Changing a helical minibinder against bacterial glutaredoxin 1

The target was bacterial glutaredoxin 1: MKFIRMILGRLILAMDFLTGPKPVVREKREQDAIDALTANMALYQFKACPFCVKVRRQLRKHALNIELRDAQNNATFKAELTREGGRHKVPCLRIEKGPNDVKWLYESDDIISFLKTELKLS

The starting binder was: SNEARRAAELEAAYQVALKLMMQIETTINKIESGEAGPGGYERLARLIRQLIVAVAEVLRKKFQ

Structure prediction before any mutation:
Amino acid sequence: MKFIRMILGRLILAMDFLTGPKPVVREKREQDAIDALTANMALYQFKACPFCVKVRRQLRKHALNIELRDAQNNATFKAELTREGGRHKVPCLRIEKGPNDVKWLYESDDIISFLKTELKLS
Amino acid sequence: SNEARRAAELEAAYQVALKLMMQIETTINKIESGEAGPGGYERLARLIRQLIVAVAEVLRKKFQ
Repeated sequence: MKFIRMILGRLILAMDFLTGPKPVVREKREQDAIDALTANMALYQFKACPFCVKVRRQLRKHALNIELRDAQNNATFKAELTREGGRHKVPCLRIEKGPNDVKWLYESDDIISFLKTELKLS
Repeated sequence: SNEARRAAELEAAYQVALKLMMQIETTINKIESGEAGPGGYERLARLIRQLIVAVAEVLRKKFQ
């Protein structure tokens, strides 16, 4: 199955590149406000995972400058996701509301829905 | 505008392919964990055939 995953991953990334949505363009003041609202978020993800690509396309479409954390090849982010998030599954959105108030939101559709609601996106 | 319509059609075609890629990923995960049950490999093959069709449609929309 490793070979099939490798081919699928390259296909996903190639198609994503060819078809990537153009991001919305906001006035600077509006973009700064969005950037402030997402500053406490990070997306734990694998580059070539289709569920992660689904979320990243939404980030691109809505011009959300959320930090991407490589939970596949970075041992620190992998350990954080497993231990603090509770399971080694991607994509996962980490939302830090305070030093001891961190939300770990799994599932691509839930992440997208949360972002659209929280940021009042269409 | 025609540009907006073409972009929406291309996005829709890609979403079909992406959905199939997600189903393939899920199917591969189930096969590797022993949770796929009978017909797991046949489902994978069917999804791959469907993906080939969906990718062709993406390319047609992109380059028409």

All structures and outcomes described here were computed predictions of the interface, and none was checked by experiment.

The first variant, E32->D, made no predicted difference, and the starting design remained the reference. The shorter acid still lay against target M1 and formed the salt bridge to target R5, so either length seemed able to deliver the charge.

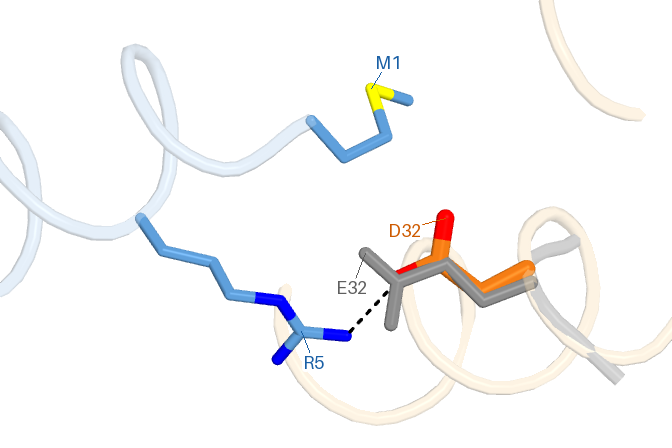
E32->D beside target M1 and R5, with the old side chain gray, the new one orange and target residues blue. These views use one predicted model apiece and draw its polar contacts as dashes; a bond that most other predictions lack is treated as absent in the text.

E25->G also left the modelled interface about as good as before and was set aside. This glutamate on the binder's first helix had paired with target R5 and rested on target P50 and F51, whereas glycine only grazed target L8. Apparently the glutamate's contacts brought little net benefit.

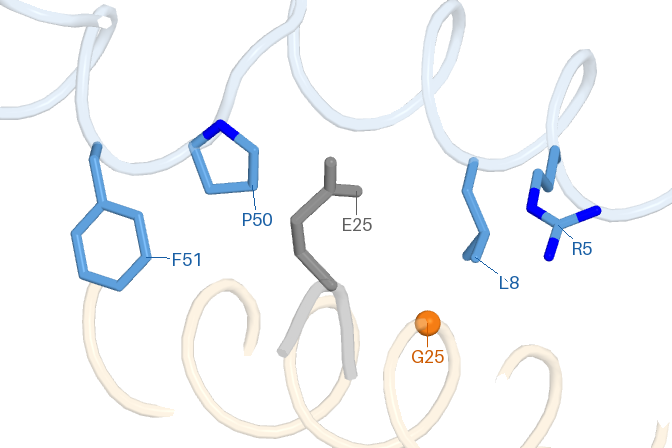
E25->G with target R5, L8, P50 and F51.

M22->H was a predicted gain and became the reference. Histidine kept methionine's contacts with target P50 and F51 but let go of target K54. Further along the helix, binder Y14 left target T19, gaining target V53 and a hydrogen bond to the backbone of target I12, while binder E25 lost its salt bridge. The benefit may have come from this wider resettling.

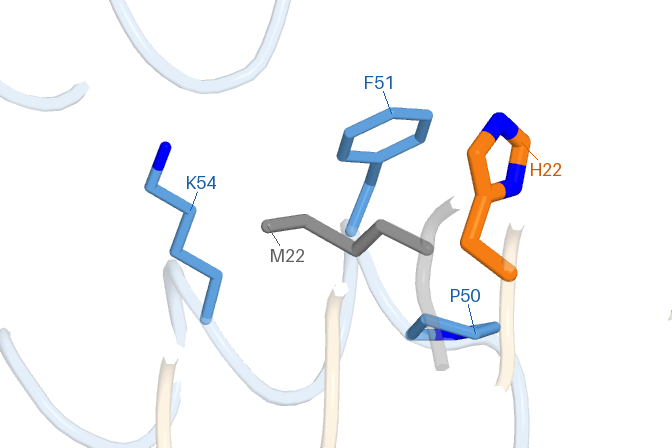
M22->H with target P50, F51 and K54.

With V16->P + H22->Q the modelled interface deteriorated, and the pair was dropped. Binder position 16 had no lasting target contact as either residue, and glutamine touched target P50 and F51 as histidine had. Binder Y14 reverted to its earlier contacts, but neither change could be blamed individually.

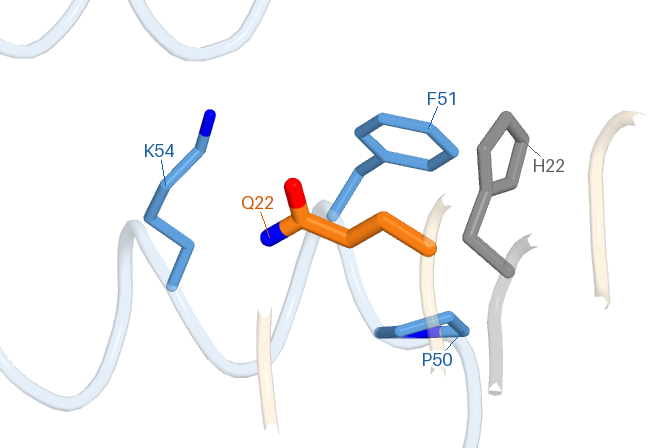
H22->Q with target P50, F51 and K54.

E25->W was expected to hurt badly and was not kept. Where glutamate had touched only target P50, tryptophan spread over target L8, C49, P50 and F51. Elsewhere, binder Y14 lost its backbone hydrogen bond and binder L59 left target M15. An indole looked chemically suited to this nonpolar patch, and the contacts did not readily explain so large a loss.

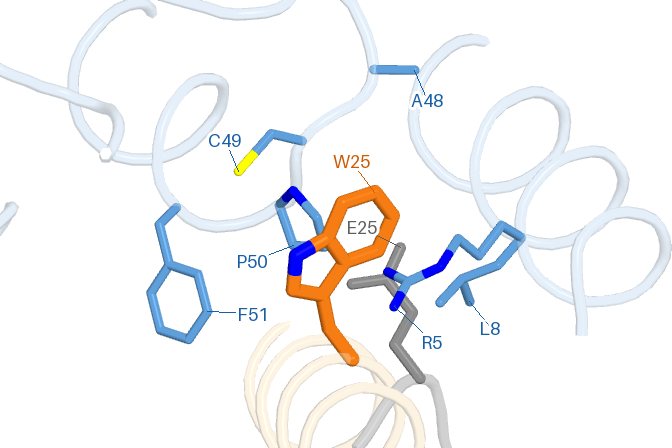
E25->W with target R5, L8, A48, C49, P50 and F51.

A7->E was predicted to be neutral, leaving the reference in place. Neither side chain, near the start of the first helix, engaged the target consistently, so the added charge had no steady partner there.

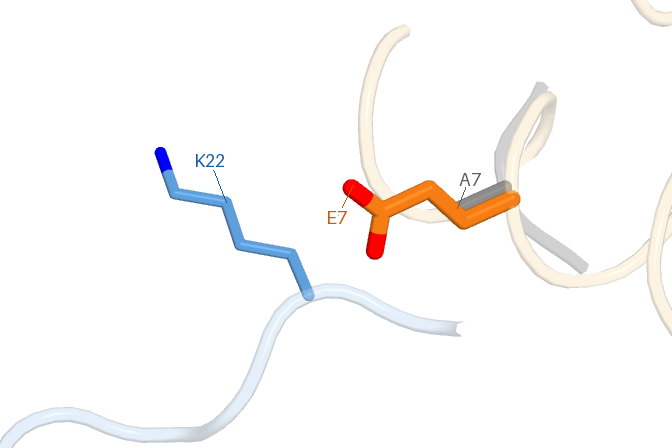
A7->E with target K22.

For I24->F the prediction hardly moved, and isoleucine stayed. Phenylalanine retained the contact with target L8 and reached target I4 as well. The site seemed to have room for a larger hydrophobic group without rewarding it.

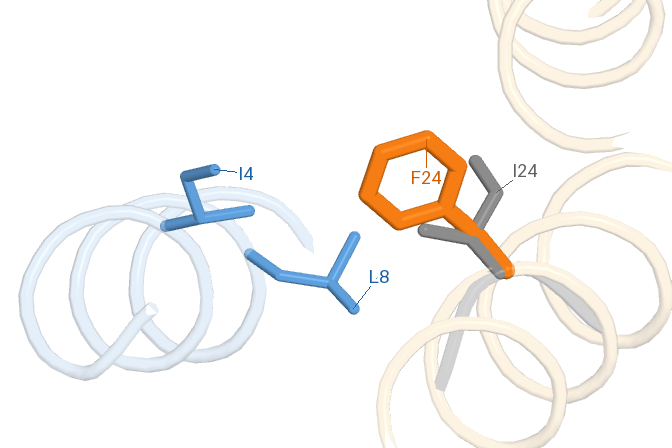
I24->F with target I4 and L8.

V16->P + E25->W improved the modelled interface, and both changes entered the reference. Tryptophan again covered target L8, C49, P50 and F51, but now also reached R5, I12 and A48, spanning the target's N-terminal helix and the patch around P50. Binder H22 hydrogen-bonded to the backbone of target P50.

Only the proline separated this variant from tryptophan alone, so it mattered here despite making no steady target contact. Proline disrupts helical hydrogen bonding, and it may have bent the first helix enough to seat the indole better. That was an inference, and the earlier pairing with Q22 showed that proline did not guarantee a gain.

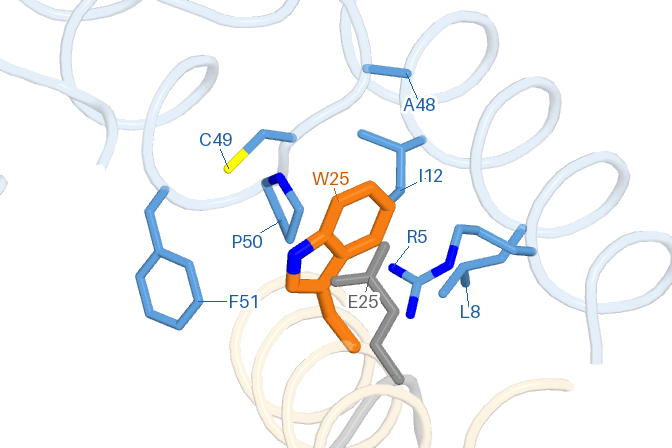
E25->W with target R5, L8, I12, A48, C49, P50 and F51.

E32->Y + V58->Y brought a large predicted loss and was discarded. Binder Y32 still touched target M1 but could not form the salt bridge to target R5. On the second helix, binder Y58 traded valine's packing on target M15 for contact with target T19, including a backbone hydrogen bond, and binder Y14 also left M15. Either the missing charge or the disturbed hydrophobic packing could have been responsible.

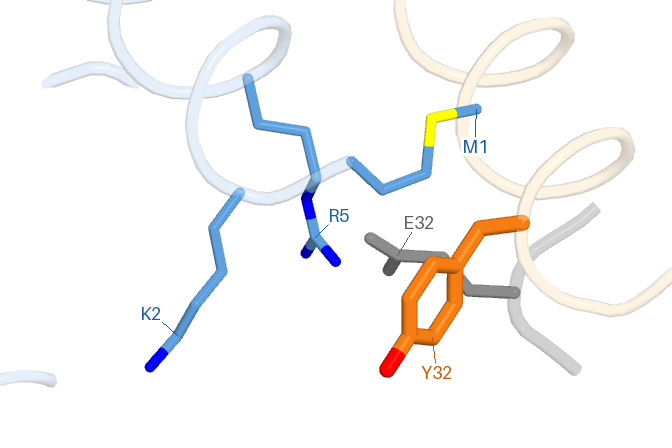
E32->Y with target M1, K2 and R5.

Y14->F + I28->V was expected neither to help nor to hurt, so the reference stood. Phenylalanine kept tyrosine's contacts with target M15, T19 and R57, suggesting that the hydroxyl was dispensable in this setting. Valine held target M1 but fell short of target R5. Binder E11 lost its salt bridge to target R57, perhaps offset by new packing from binder L18 and M21.

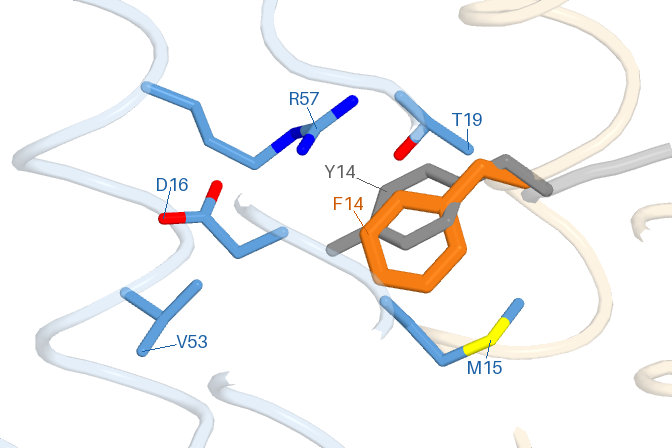
Y14->F with target M15, D16, T19, V53 and R57.

The modelled interface deteriorated sharply with I31->L + L44->E, and neither was retained. Binder L31 touched target M1 as isoleucine had, but glutamate at position 44, on the second helix, gave up leucine's contact with that methionine. Binder W25 also slipped off target A48 and F51. Putting a charge into a hydrophobic cluster seemed the likelier cause, although the changes were not tested separately.

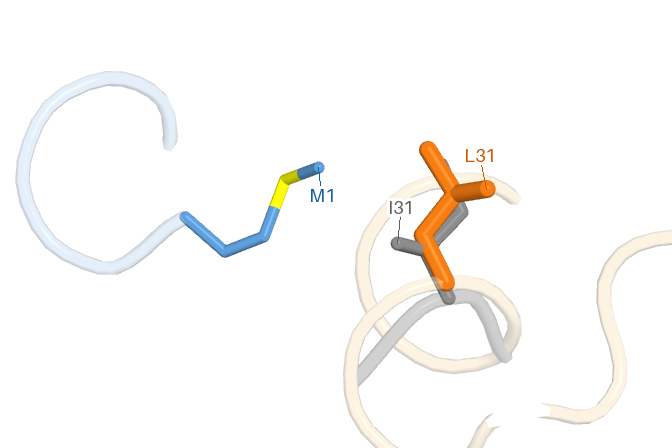
I31->L with target M1.

H22->Q, now on its own, was expected to help and gave the new reference. Glutamine preserved the hydrogen bond to the backbone of target P50 and the packing on P50 and F51, while releasing target K54. Binder L18 settled onto target P50 and K54, and binder M21 reached target L8. A flexible amide may have held the bond while letting its neighbours pack better. The earlier losing variant with P16 and Q22 differed only in lacking W25, which showed how much these positions depended on one another.

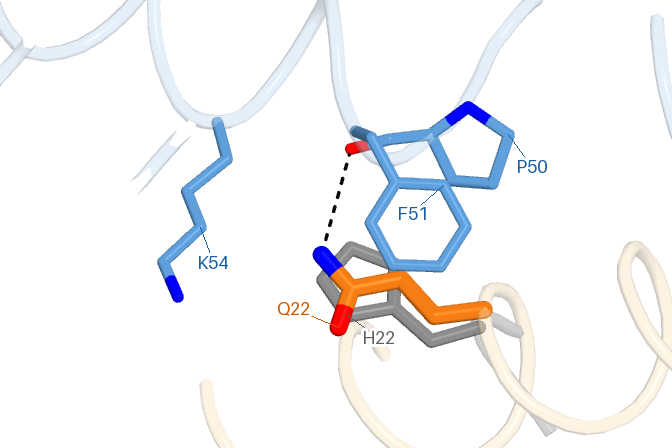
H22->Q with target P50, F51 and K54.

L10->H + E11->N was a predicted loss and went no further. Histidine stayed on target T19 in place of leucine, while asparagine reduced the salt bridge with target R57 to a neutral hydrogen bond. Weaker charge pairing was plausible, but that bridge had vanished once before without net cost, so the more polar residue at binder position 10 may have contributed.

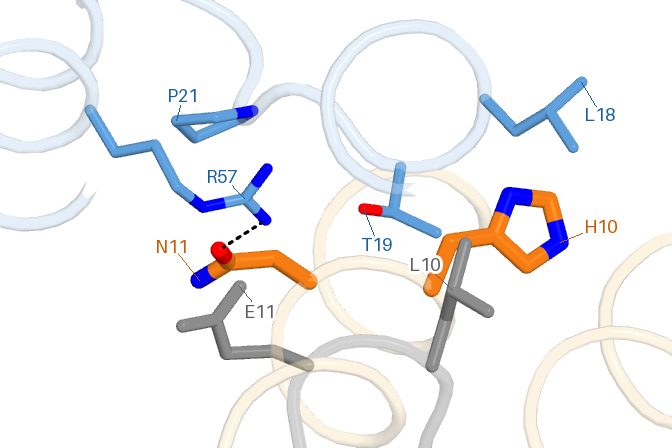
L10->H + E11->N with target L18, T19, P21 and R57.

E32->K + K62->M was expected to hurt severely and was rejected. The binder adopted a different pose. Its K32 lost glutamate's contacts with target M1 and R5, and its M62 lay against target I12, P50 and V53, whereas lysine had hydrogen-bonded to the backbone of target L18. Repulsion from R5, loss of that bond, or both could have unseated the original arrangement.

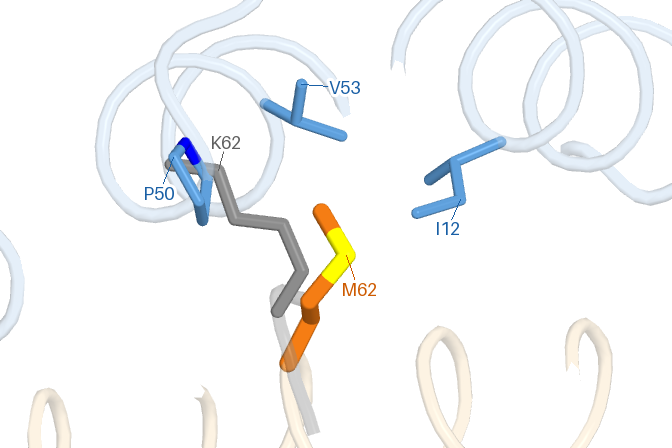
K62->M with target I12, P50 and V53, the old binder laid onto the new pose.

A large predicted loss followed E11->P, so glutamate was kept. Proline touched target P21 and its backbone hydrogen-bonded to target R57, but the salt bridge was gone, and binder L51 parted from target L11. A second proline in the first helix may have added distortion to the loss of charge.

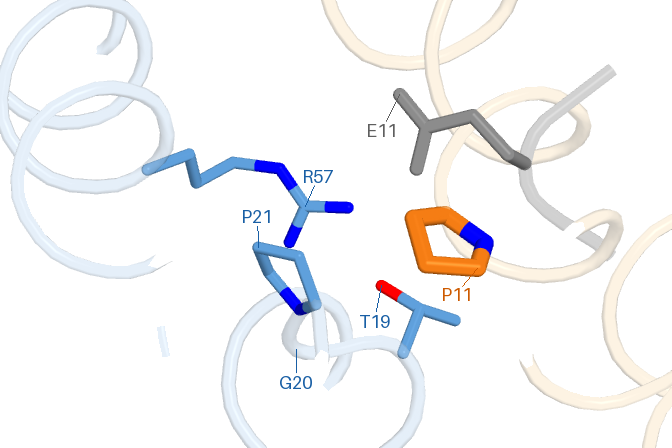
E11->P with target T19, G20, P21 and R57.

With I24->P the modelled interface deteriorated greatly, and the reference was unchanged. Proline only brushed target L8, where isoleucine had packed against it. Binder M21 also left L8, and both the salt bridge from binder E11 and the hydrogen bond from binder Q22 disappeared. Since phenylalanine had been tolerated here, such widespread damage suggested a deformed helix.

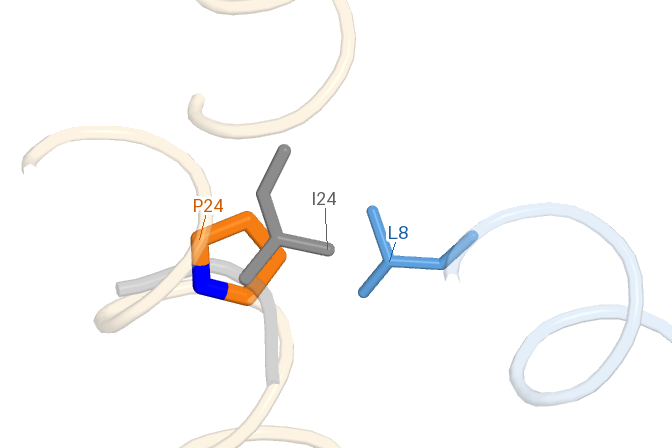
I24->P with target L8.

T26->Y produced no appreciable predicted change and was not adopted. Threonine had only skimmed target F51, and tyrosine found no lasting contact, consistent with a position at the rim of the interface.

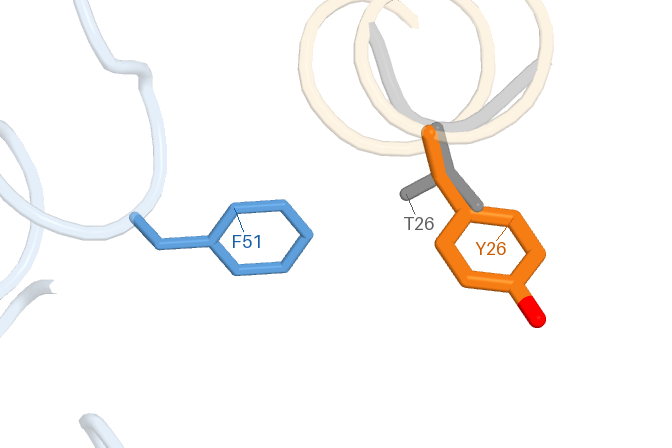
T26->Y with target F51.

The best design overall carried V16->P + M22->Q + E25->W. It was a large predicted gain over the start, and its interface was modelled with confidence.

Its sequence was: SNEARRAAELEAAYQPALKLMQQIWTTINKIESGEAGPGGYERLARLIRQLIVAVAEVLRKKFQ

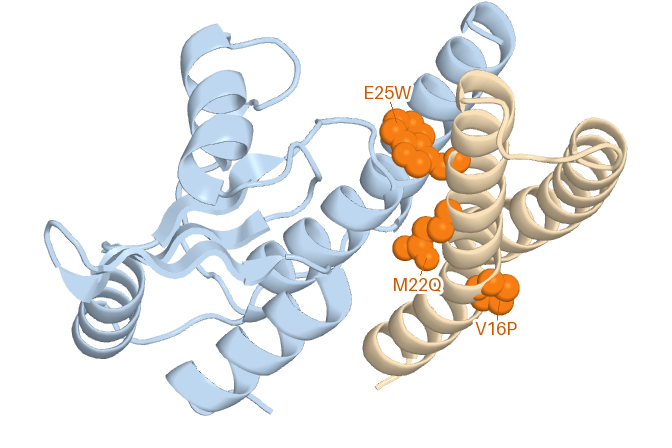
The final complex, with the target pale blue, the binder pale orange and the side chains that differ from the start as orange spheres.

The predictions favored a binder with a continuous hydrophobic face along the target's N-terminal helix. Binder M21 and I24 covered target L8, binder L51, V55 and V58 covered target L11 and M15, and binder I28, I31, Y41 and L44 surrounded target M1. An aromatic ring at binder position 14, either tyrosine or phenylalanine, lay over target M15, T19 and R57. At target P50 and F51, the preference was for glutamine at binder position 22, donating a hydrogen bond to the backbone, beside tryptophan at 25. That tryptophan was favored only together with P16.

Around this core, the favored designs kept an acid at binder position 32 facing target R5, glutamate at 11 facing target R57, and lysine at 62 reaching the target backbone. The predictions argued against proline at the contact positions 11 and 24. Less certainly, because those changes came in pairs, they also argued against removing the flanking charges, placing an acid at 44 or putting a bulky ring at 58.